Researcher: The target is the cytochrome c-type biogenesis protein H TPR domain-containing protein.

Target sequence: MQDKIRANPQNSEQWALLGEYYLWQNDYSNSLLAYRQALQLRGENAELYAALATVLYYQASQHMTVQARAMIDKALALDSNEITALMLLASDAFMQANYAQAIELWQKVMDLNSPRINRTQLVESINMAKLLQRRSD

Starting minibinder: LMEIILEEAKDVEKALKKAYNEVDELDKIMEDDGELERIAKEVFRYLFRHMIFGTDVNLRKLKSQ

The two are predicted to dock like this:
């Protein structure tokens, strides 16, 4: 067997790719269905929970909902350093003018040194949050 | 009306990207704290979609045998 697929991980990846495709099309309902199918096939998975949280966040016009937060919490319980979940929390903190929390979370992401993150944009986001924090003091 | 809306959208996007890339310069010239905060949040909403949309490498690891 060409390195067999336990629990059909190839099908789970295809569903996750479809979830991402639908998200880029702003088709949040189909994105959620695809990501949920990926999760069912793969089982508990931090990145899939964070993907679900992302779709829920955008479906709610970039507002943190109870449902999105529940998915973030599940992702972080499985992997406390899950990049997408941390970025969603930081984004919500920044939008809620909780600049201290946003800076703390963004600094944590910086320290993970992940190739998934545009480090230049993250530094600029931190600098903007520091500016806004200084002006609110 | 439609042309004005399209031109203003292009102008806002250009201004938002410039402000985000020039935080120290914006600090020097922007006196209105509320306007600065509004612009910064609008730029961030736009940029956020482009900061974390990639599929995680860990998802790809799950297909290795």
């Amino acid at each position: 067997m060409q390195d067999k697929i336990r629990a059909n991980p190839q099908n789970s990846e295809q569903w996750a790719l479809l979830g991402e495709y639908y998200l880029w099309q702003n088709d949040y309902s189909n994105s959620l269905l695809a990501y949920r199918q990926a999760l069912q096939l793969r089982g508990e998975n931090a990145e899939l929970y964070a993907a679900l949280a992302t779709v829920l966040y955008y479906q709610a016009s970039q507002h943190m909902t109870v449902q999105a937060r529940a998915m973030i919490d599940k992702a972080l319980a499985l992997d406390s350093n899950e990049i997408t979940a941390l970025m969603l929390l930081a984004s919500d903190a920044f939008m809620q003018a909780n600049y201290a929390q946003a800076i703390e979370l963004w600094q944590k992401v910086m320290d993970l040194n992940s190739p998934r993150i545009n480090r230049t944009q993250l530094v600029e986001s931190i600098n903007m949050a520091k500016l806004l924090q200084r002006r609110s003091d | 009306l439609m042309e004005i809306i399209l031109e203003e959208a292009k102008d806002v996007e250009k201004a938002l990207k410039k402000a985000y890339n020039e935080v120290d310069e914006l600090d020097k010239i922007m006196e209105d704290d509320g306007e600065l905060e509004r612009i910064a949040k609008e730029v961030f909403r736009y940029l956020f979609r482009h900061m974390i949309f990639g599929t995680d490498v860990n998802l790809r690891k799950l297909k290795s045998q």

Modeller: Every structure and outcome here is computed, with nothing measured in a lab.

Researcher: For the first round, would I regret ordering M30A with Q65H?

Modeller: Not really; predicted binding is unchanged. The binder's loop residue Met30 makes a backbone hydrogen bond to target Arg135, whereas Ala30 has no lasting contact. Position 65, at the binder's tail, finds no regular partner as either residue. The starting sequence remains the working design.

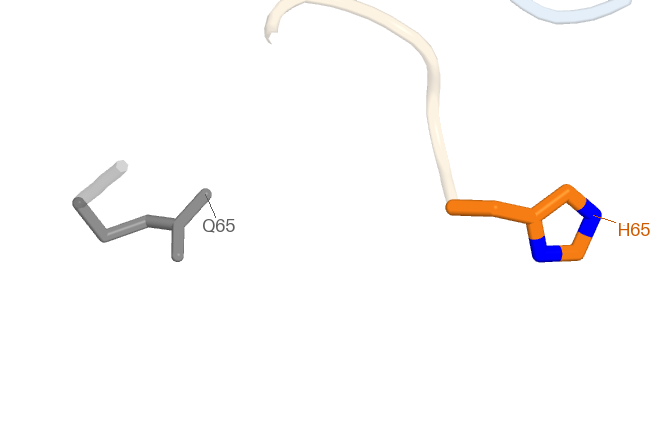
Q65H, with the old side chain gray and the new one orange; target residues, blue in close-ups, are too distant to appear here. Only one of the repeated predictions is pictured each time, with dashes for its possible hydrogen bonds; the discussion ignores those that don't recur across predictions.

Researcher: What do D27E and F48L do to the interaction?

Modeller: They are predicted to loosen it. Asp27, in the binder's first helix, forms a salt bridge with target Arg135, while Phe48, in the second, lies against target Tyr57, Tyr58, Met87, Leu88 and Ser91. The variant cannot be placed reliably, so its contacts are unknown. Leucine may underfill that largely hydrophobic patch, but either substitution could be responsible. Both are dropped.

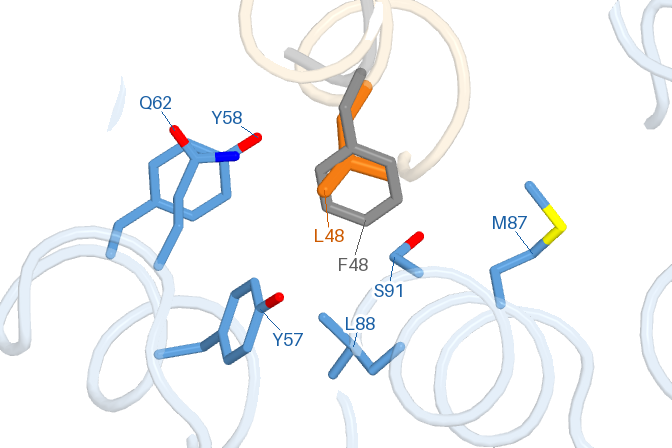
F48L among target Tyr57, Tyr58, Met87, Leu88 and Ser91.

Researcher: Pick the word for binding with V23L and K63R: stronger or weaker?

Modeller: Neither; it is computed to be about equal. Binder Val23 touches target Met128 and Leu131, and leucine keeps only Met128. Near the binder's end, Lys63 rests on target Glu13, whereas arginine just grazes target Arg42. Neither substitution is kept.

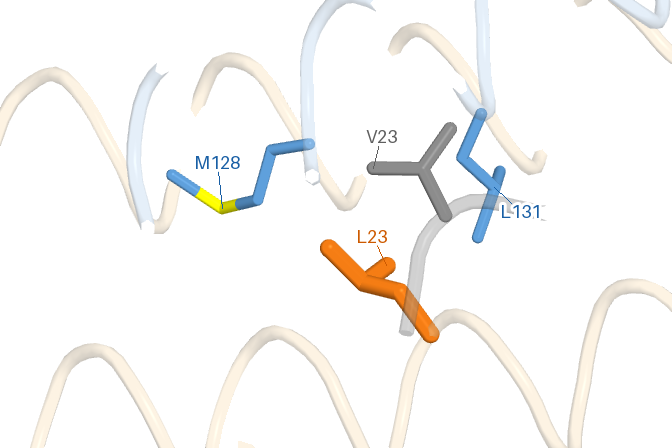
V23L beside target Met128 and Leu131.

Researcher: Would D56L bind better or worse than the working design?

Modeller: Better, by prediction. Asp56, in the binder's second helix, hardly reaches target Arg116, while leucine settles against target Ala51. The pose shifts, bringing binder Val12 to target Gln121 and binder Glu13 to target Thr120. A nonpolar side chain probably suits this spot better than a carboxylate, which is costly to bury. D56L joins the working design.

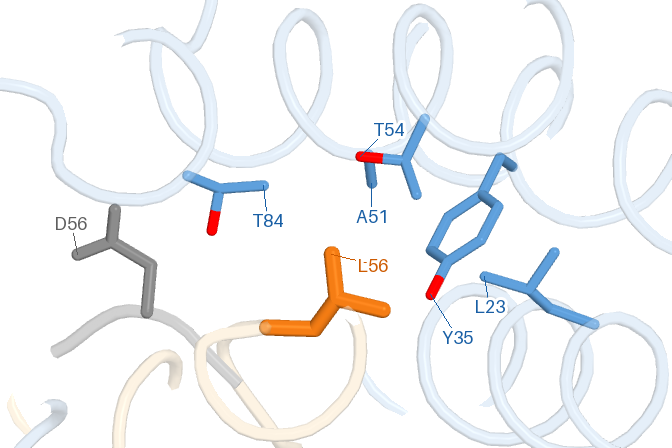
D56L with target Leu23, Tyr35, Ala51, Thr54 and Thr84.

Researcher: Is F53I something I'd regret ordering?

Modeller: Not really; modelled binding stays level. Binder Phe53 contacts target Leu23, Trp24, Thr54 and Tyr58. The smaller isoleucine keeps Leu23 and Trp24, suggesting that the ring's extra reach is dispensable. The working design retains phenylalanine.

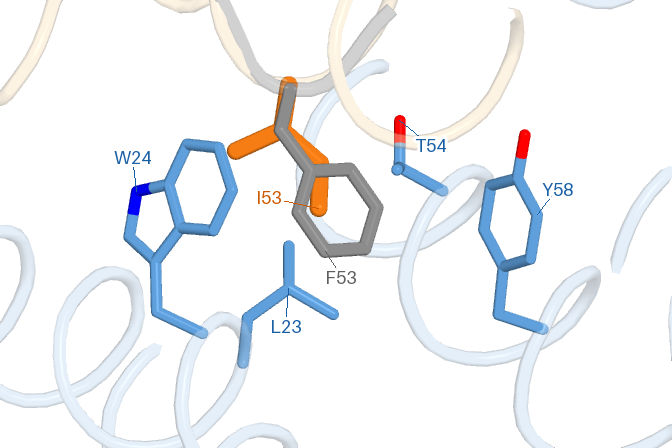
F53I against target Leu23, Trp24, Thr54 and Tyr58.

Researcher: Say what E13D does to the interaction.

Modeller: Nothing notable; the predicted interaction holds. Glu13, in the binder's first helix, hydrogen-bonds to target Asn118 and Thr120. The shorter aspartate bonds to Asn118 and Gln121 while still touching Thr120. It looks like an even trade and is not adopted.

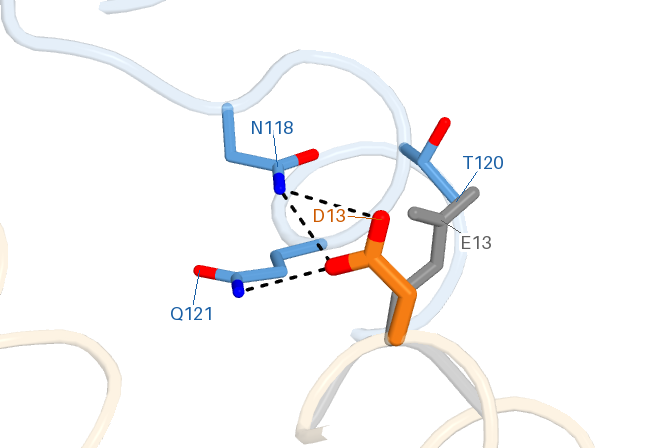
E13D near target Asn118, Thr120 and Gln121.

Researcher: Is binding stronger or weaker with D27Y and V57Y?

Modeller: Neither, in the prediction. Binder Tyr27 gives up the salt bridge to target Arg135, but keeps the backbone hydrogen bond and adds contact with target Leu132. Binder Val57 leans on target Glu47, whereas tyrosine only brushes target Glu20. Gains and losses may cancel, and the pair is set aside.

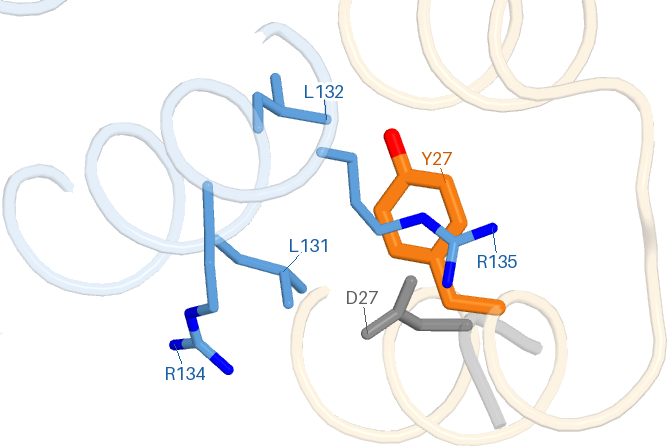
D27Y alongside target Leu131, Leu132, Arg134 and Arg135.

Researcher: Would R45N bind better or worse?

Modeller: It is expected to bind about the same. Arg45, midway along the binder's second helix, hydrogen-bonds to target Ser61 and Gln62 and touches Met95. Asparagine keeps only Met95, so those bonds seem to add little, perhaps because water competes for them. Arginine stays.

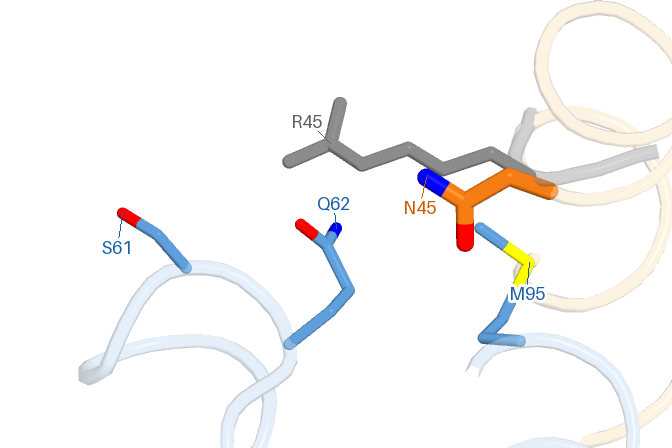
R45N with target Ser61, Gln62 and Met95.

Researcher: Would I be sorry to order L62Q?

Modeller: Not really; computed binding is much as before. Binder Leu62, late in the second helix, has no consistent partner, and glutamine merely skims target Glu13. With so little contact either way, the position appears peripheral. The working design is unchanged.

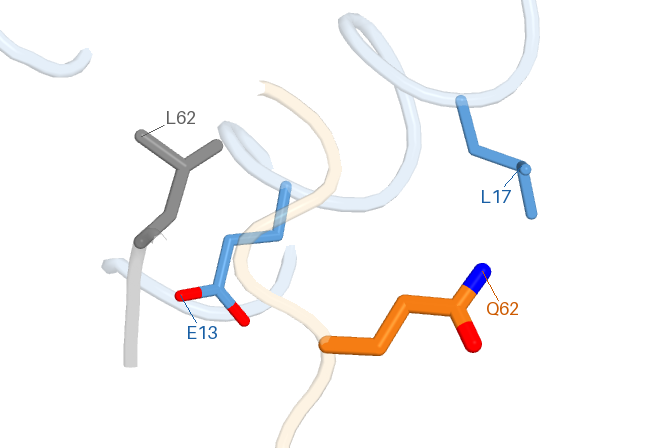
L62Q near target Glu13 and Leu17.

Researcher: How does Y20Q affect the interaction?

Modeller: The modelled interaction holds. Tyr20, in the binder's first helix, covers target Asn127, Met128 and Leu131, while glutamine meets Glu124 instead. Binder Ala40 picks up contact with target Met128, which may help offset the missing ring. Tyrosine is retained.

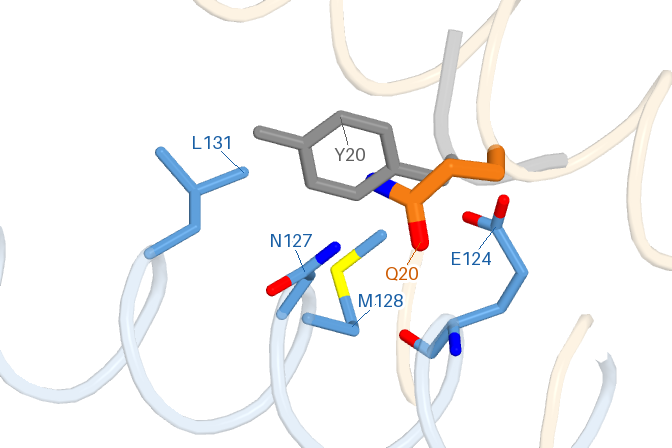
Y20Q beside target Glu124, Asn127, Met128 and Leu131.

Researcher: Which word fits D33Q with L59E: stronger or weaker?

Modeller: Stronger, as predicted binding goes. Binder Asp33 forms a salt bridge with target Arg135; glutamine hydrogen-bonds to that arginine and to the backbone of target Leu132, and touches Ser136. Its amide can donate a hydrogen bond, which aspartate normally cannot. Binder position 59 moves from target Glu13 to Arg116 and Glu47, where the arginine's positive charge may offset repulsion between the glutamates. The effects cannot be separated, and both substitutions are carried forward.

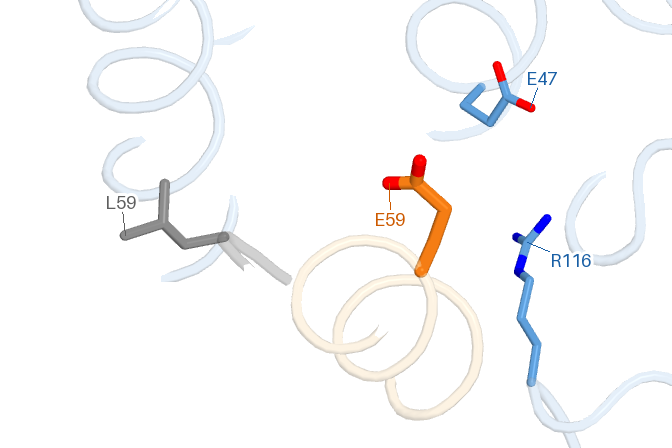
L59E with target Glu47 and Arg116.

Researcher: Would F44M with F53I bind better or worse than that working design?

Modeller: Better, according to the prediction. Binder Met44 touches target Phe94 and Met128, just as phenylalanine does. Binder Ile53 again keeps target Leu23 and Trp24 while releasing Thr54 and Tyr58. F53I alone is neutral in an earlier background, hinting that flexible methionine or the combination helps, but the contacts do not show why. Both are kept.

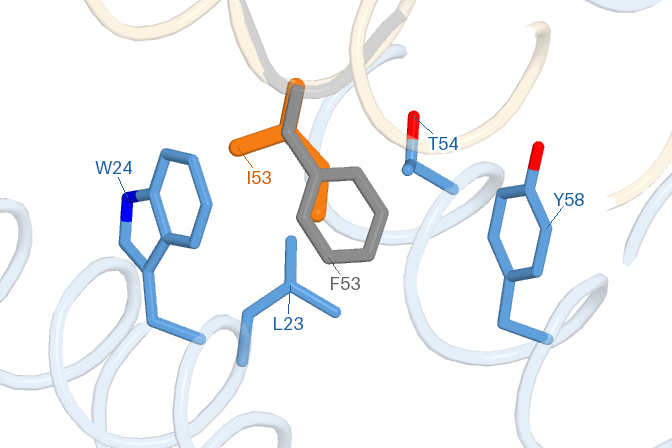
F53I, made together with F44M, beside target Leu23, Trp24, Thr54 and Tyr58.

Researcher: Is M51I an order I'd regret?

Modeller: Not really; predicted binding hardly moves. Binder Met51 spans target Met87 and Gln121, and the shorter, branched isoleucine reaches only Gln121. That loss seems tolerable, but methionine stays.

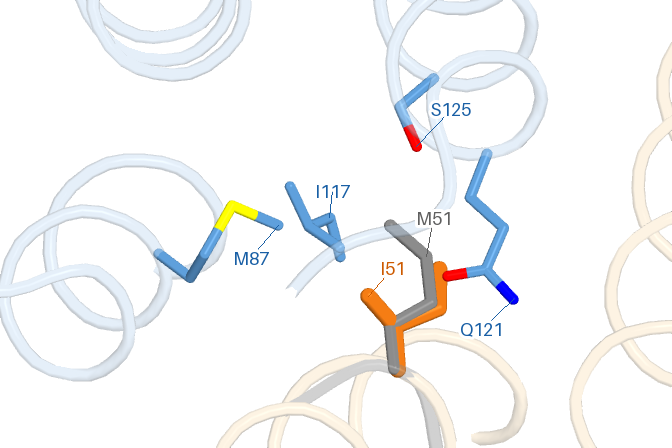
M51I among target Met87, Ile117, Gln121 and Ser125.

Researcher: Tell me what L16Y does to the interaction.

Modeller: It loosens the computed interaction. Position 16, in the binder's first helix, meets target Gln121 and Glu124 as either residue. Binder Thr55 loses target Ile117, but that also happens harmlessly with M51I, so the contacts leave the decline unexplained. Leucine stays.

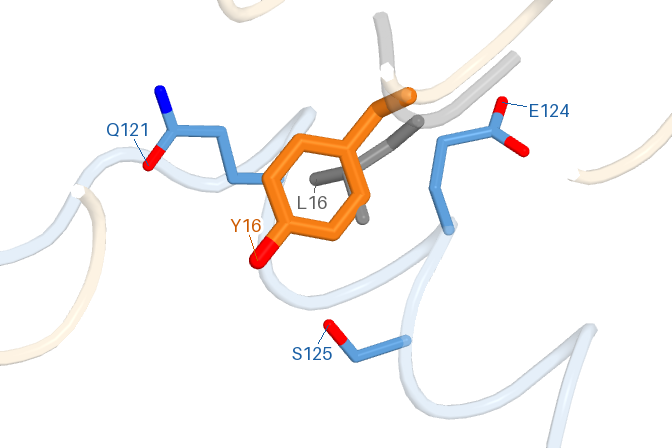
L16Y next to target Gln121, Glu124 and Ser125.

Researcher: Stronger or weaker with R45L and I52W?

Modeller: Far weaker, in the prediction. Binder Leu45 loses a side-chain hydrogen bond to target Gln62 but keeps arginine's other contacts. Binder Ile52 sits on target Met87 and Leu88; tryptophan adds Tyr57, Tyr58 and a hydrogen bond to Ser91. Meanwhile, binder His50 loses target Trp24, and binder Ile53 loses target Leu23. Since R45N is tolerated, I suspect the bulky ring pushes its neighbours away, though this round does not isolate it. Both are rejected.

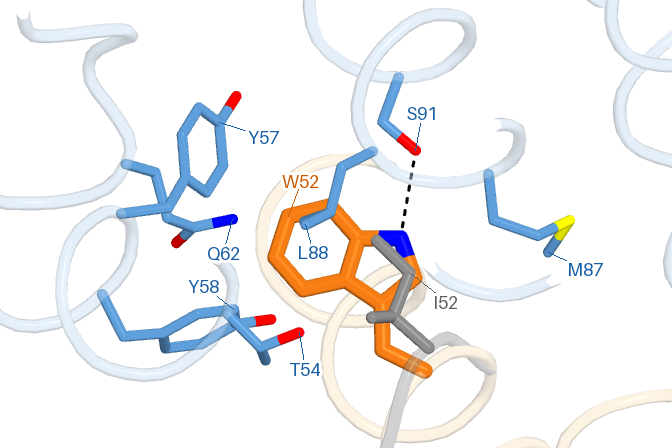
I52W among target Tyr57, Tyr58, Met87, Leu88 and Ser91.

Researcher: Would G54M bind better or worse?

Modeller: It is predicted to bind better. Gly54, in the binder's second helix, has only a glancing contact with target Arg116, whereas methionine lies against target Trp24. Covering that aromatic ring plausibly helps, and replacing glycine may also steady the helix. G54M enters the working design.

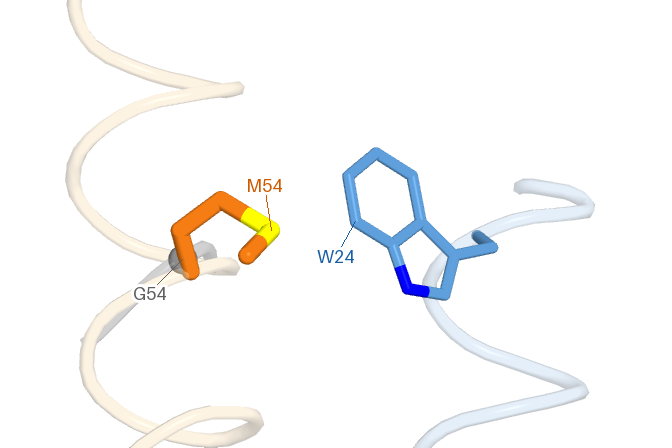
G54M beside target Trp24.

Researcher: Would I regret ordering T55S?

Modeller: Not really; expected binding is unchanged. Like threonine, binder Ser55 hydrogen-bonds to target Thr84 and, through its backbone, to Arg116, though it loses contact with Ile83. The hydroxyl seems to matter more than the methyl group. Threonine remains.

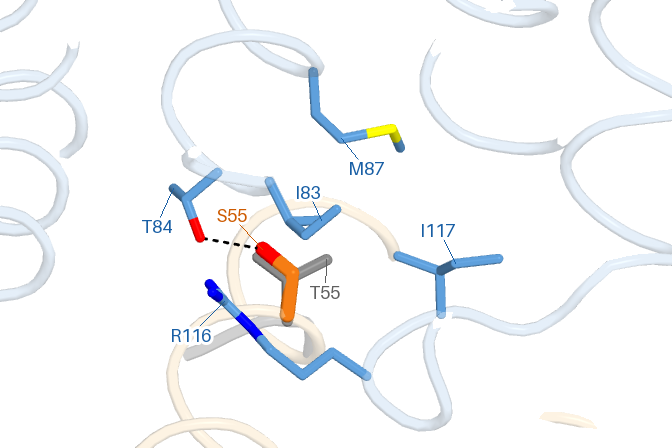
T55S with target Ile83, Thr84 and Arg116.

Researcher: What does D24L do to the interaction?

Modeller: It tightens the modelled interaction. Binder Asp24 rests on target Leu131, and leucine only grazes Met128 and Leu131, so local contacts explain little. Farther away, binder Leu1 gains target Leu17, Leu18 and Tyr21, while binder Val12 and Glu13 let go of target Gln121 and Asn118, respectively. The benefit may come from a rearranged first helix. D24L is kept.

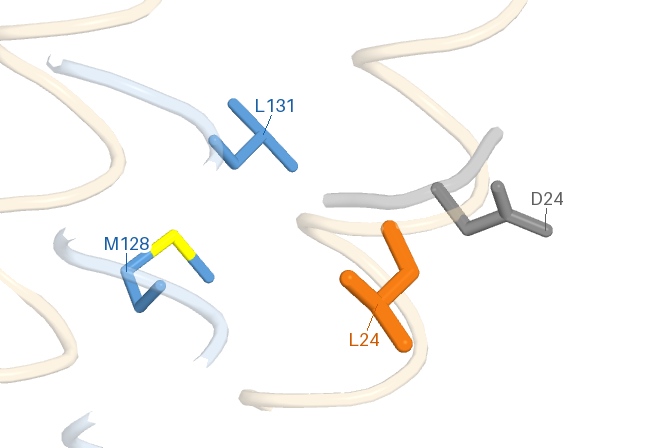
D24L near target Met128 and Leu131.

Researcher: Which design comes out best overall?

Modeller: The one carrying D24L, D33Q, F44M, F53I, G54M, D56L and L59E. Its predicted binding is far better than the start's, and its interface is modelled with confidence.

Its sequence: LMEIILEEAKDVEKALKKAYNEVLELDKIMEDQGELERIAKEVMRYLFRHMIIMTLVNERKLKSQ

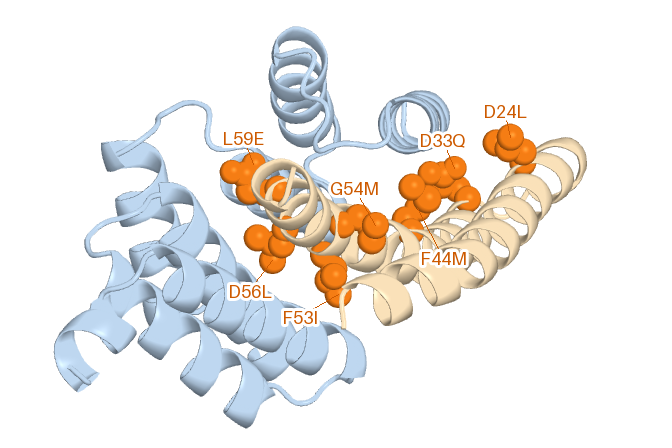
The whole final complex, with the target pale blue, the binder pale orange and side chains that differ from the start as orange spheres.

Researcher: So what does this target want from a binder?

Modeller: The predictions favor a hydrophobic face on the binder's second helix. Met44 and Phe48 cover the area around target Phe94, Ile52 meets target Met87 and Leu88, and Ile53 meets target Leu23 and Trp24, where phenylalanine also serves. The clearest single gains put nonpolar side chains at binder positions 24, 54 and 56, although only Leu56 of these keeps firm target contacts in the final complex. The binder's N-terminal stretch adds cover over target Leu17, Tyr21 and Trp24.

Around that core, the favored design uses polar partners: binder Asp27 and Gln33 for target Arg135, a hydroxyl at binder position 55 for target Thr84, and binder Arg60 and Lys63 for target Glu13 and Glu47. Individual polar contacts often appear replaceable.

The predictions argue against tyrosine at binder position 16, against D27E with F48L, and most strongly against R45L with I52W. The cautious reading is to keep position 48 aromatic and position 52 modest in size, since a side chain that touches more of the target need not improve predicted binding.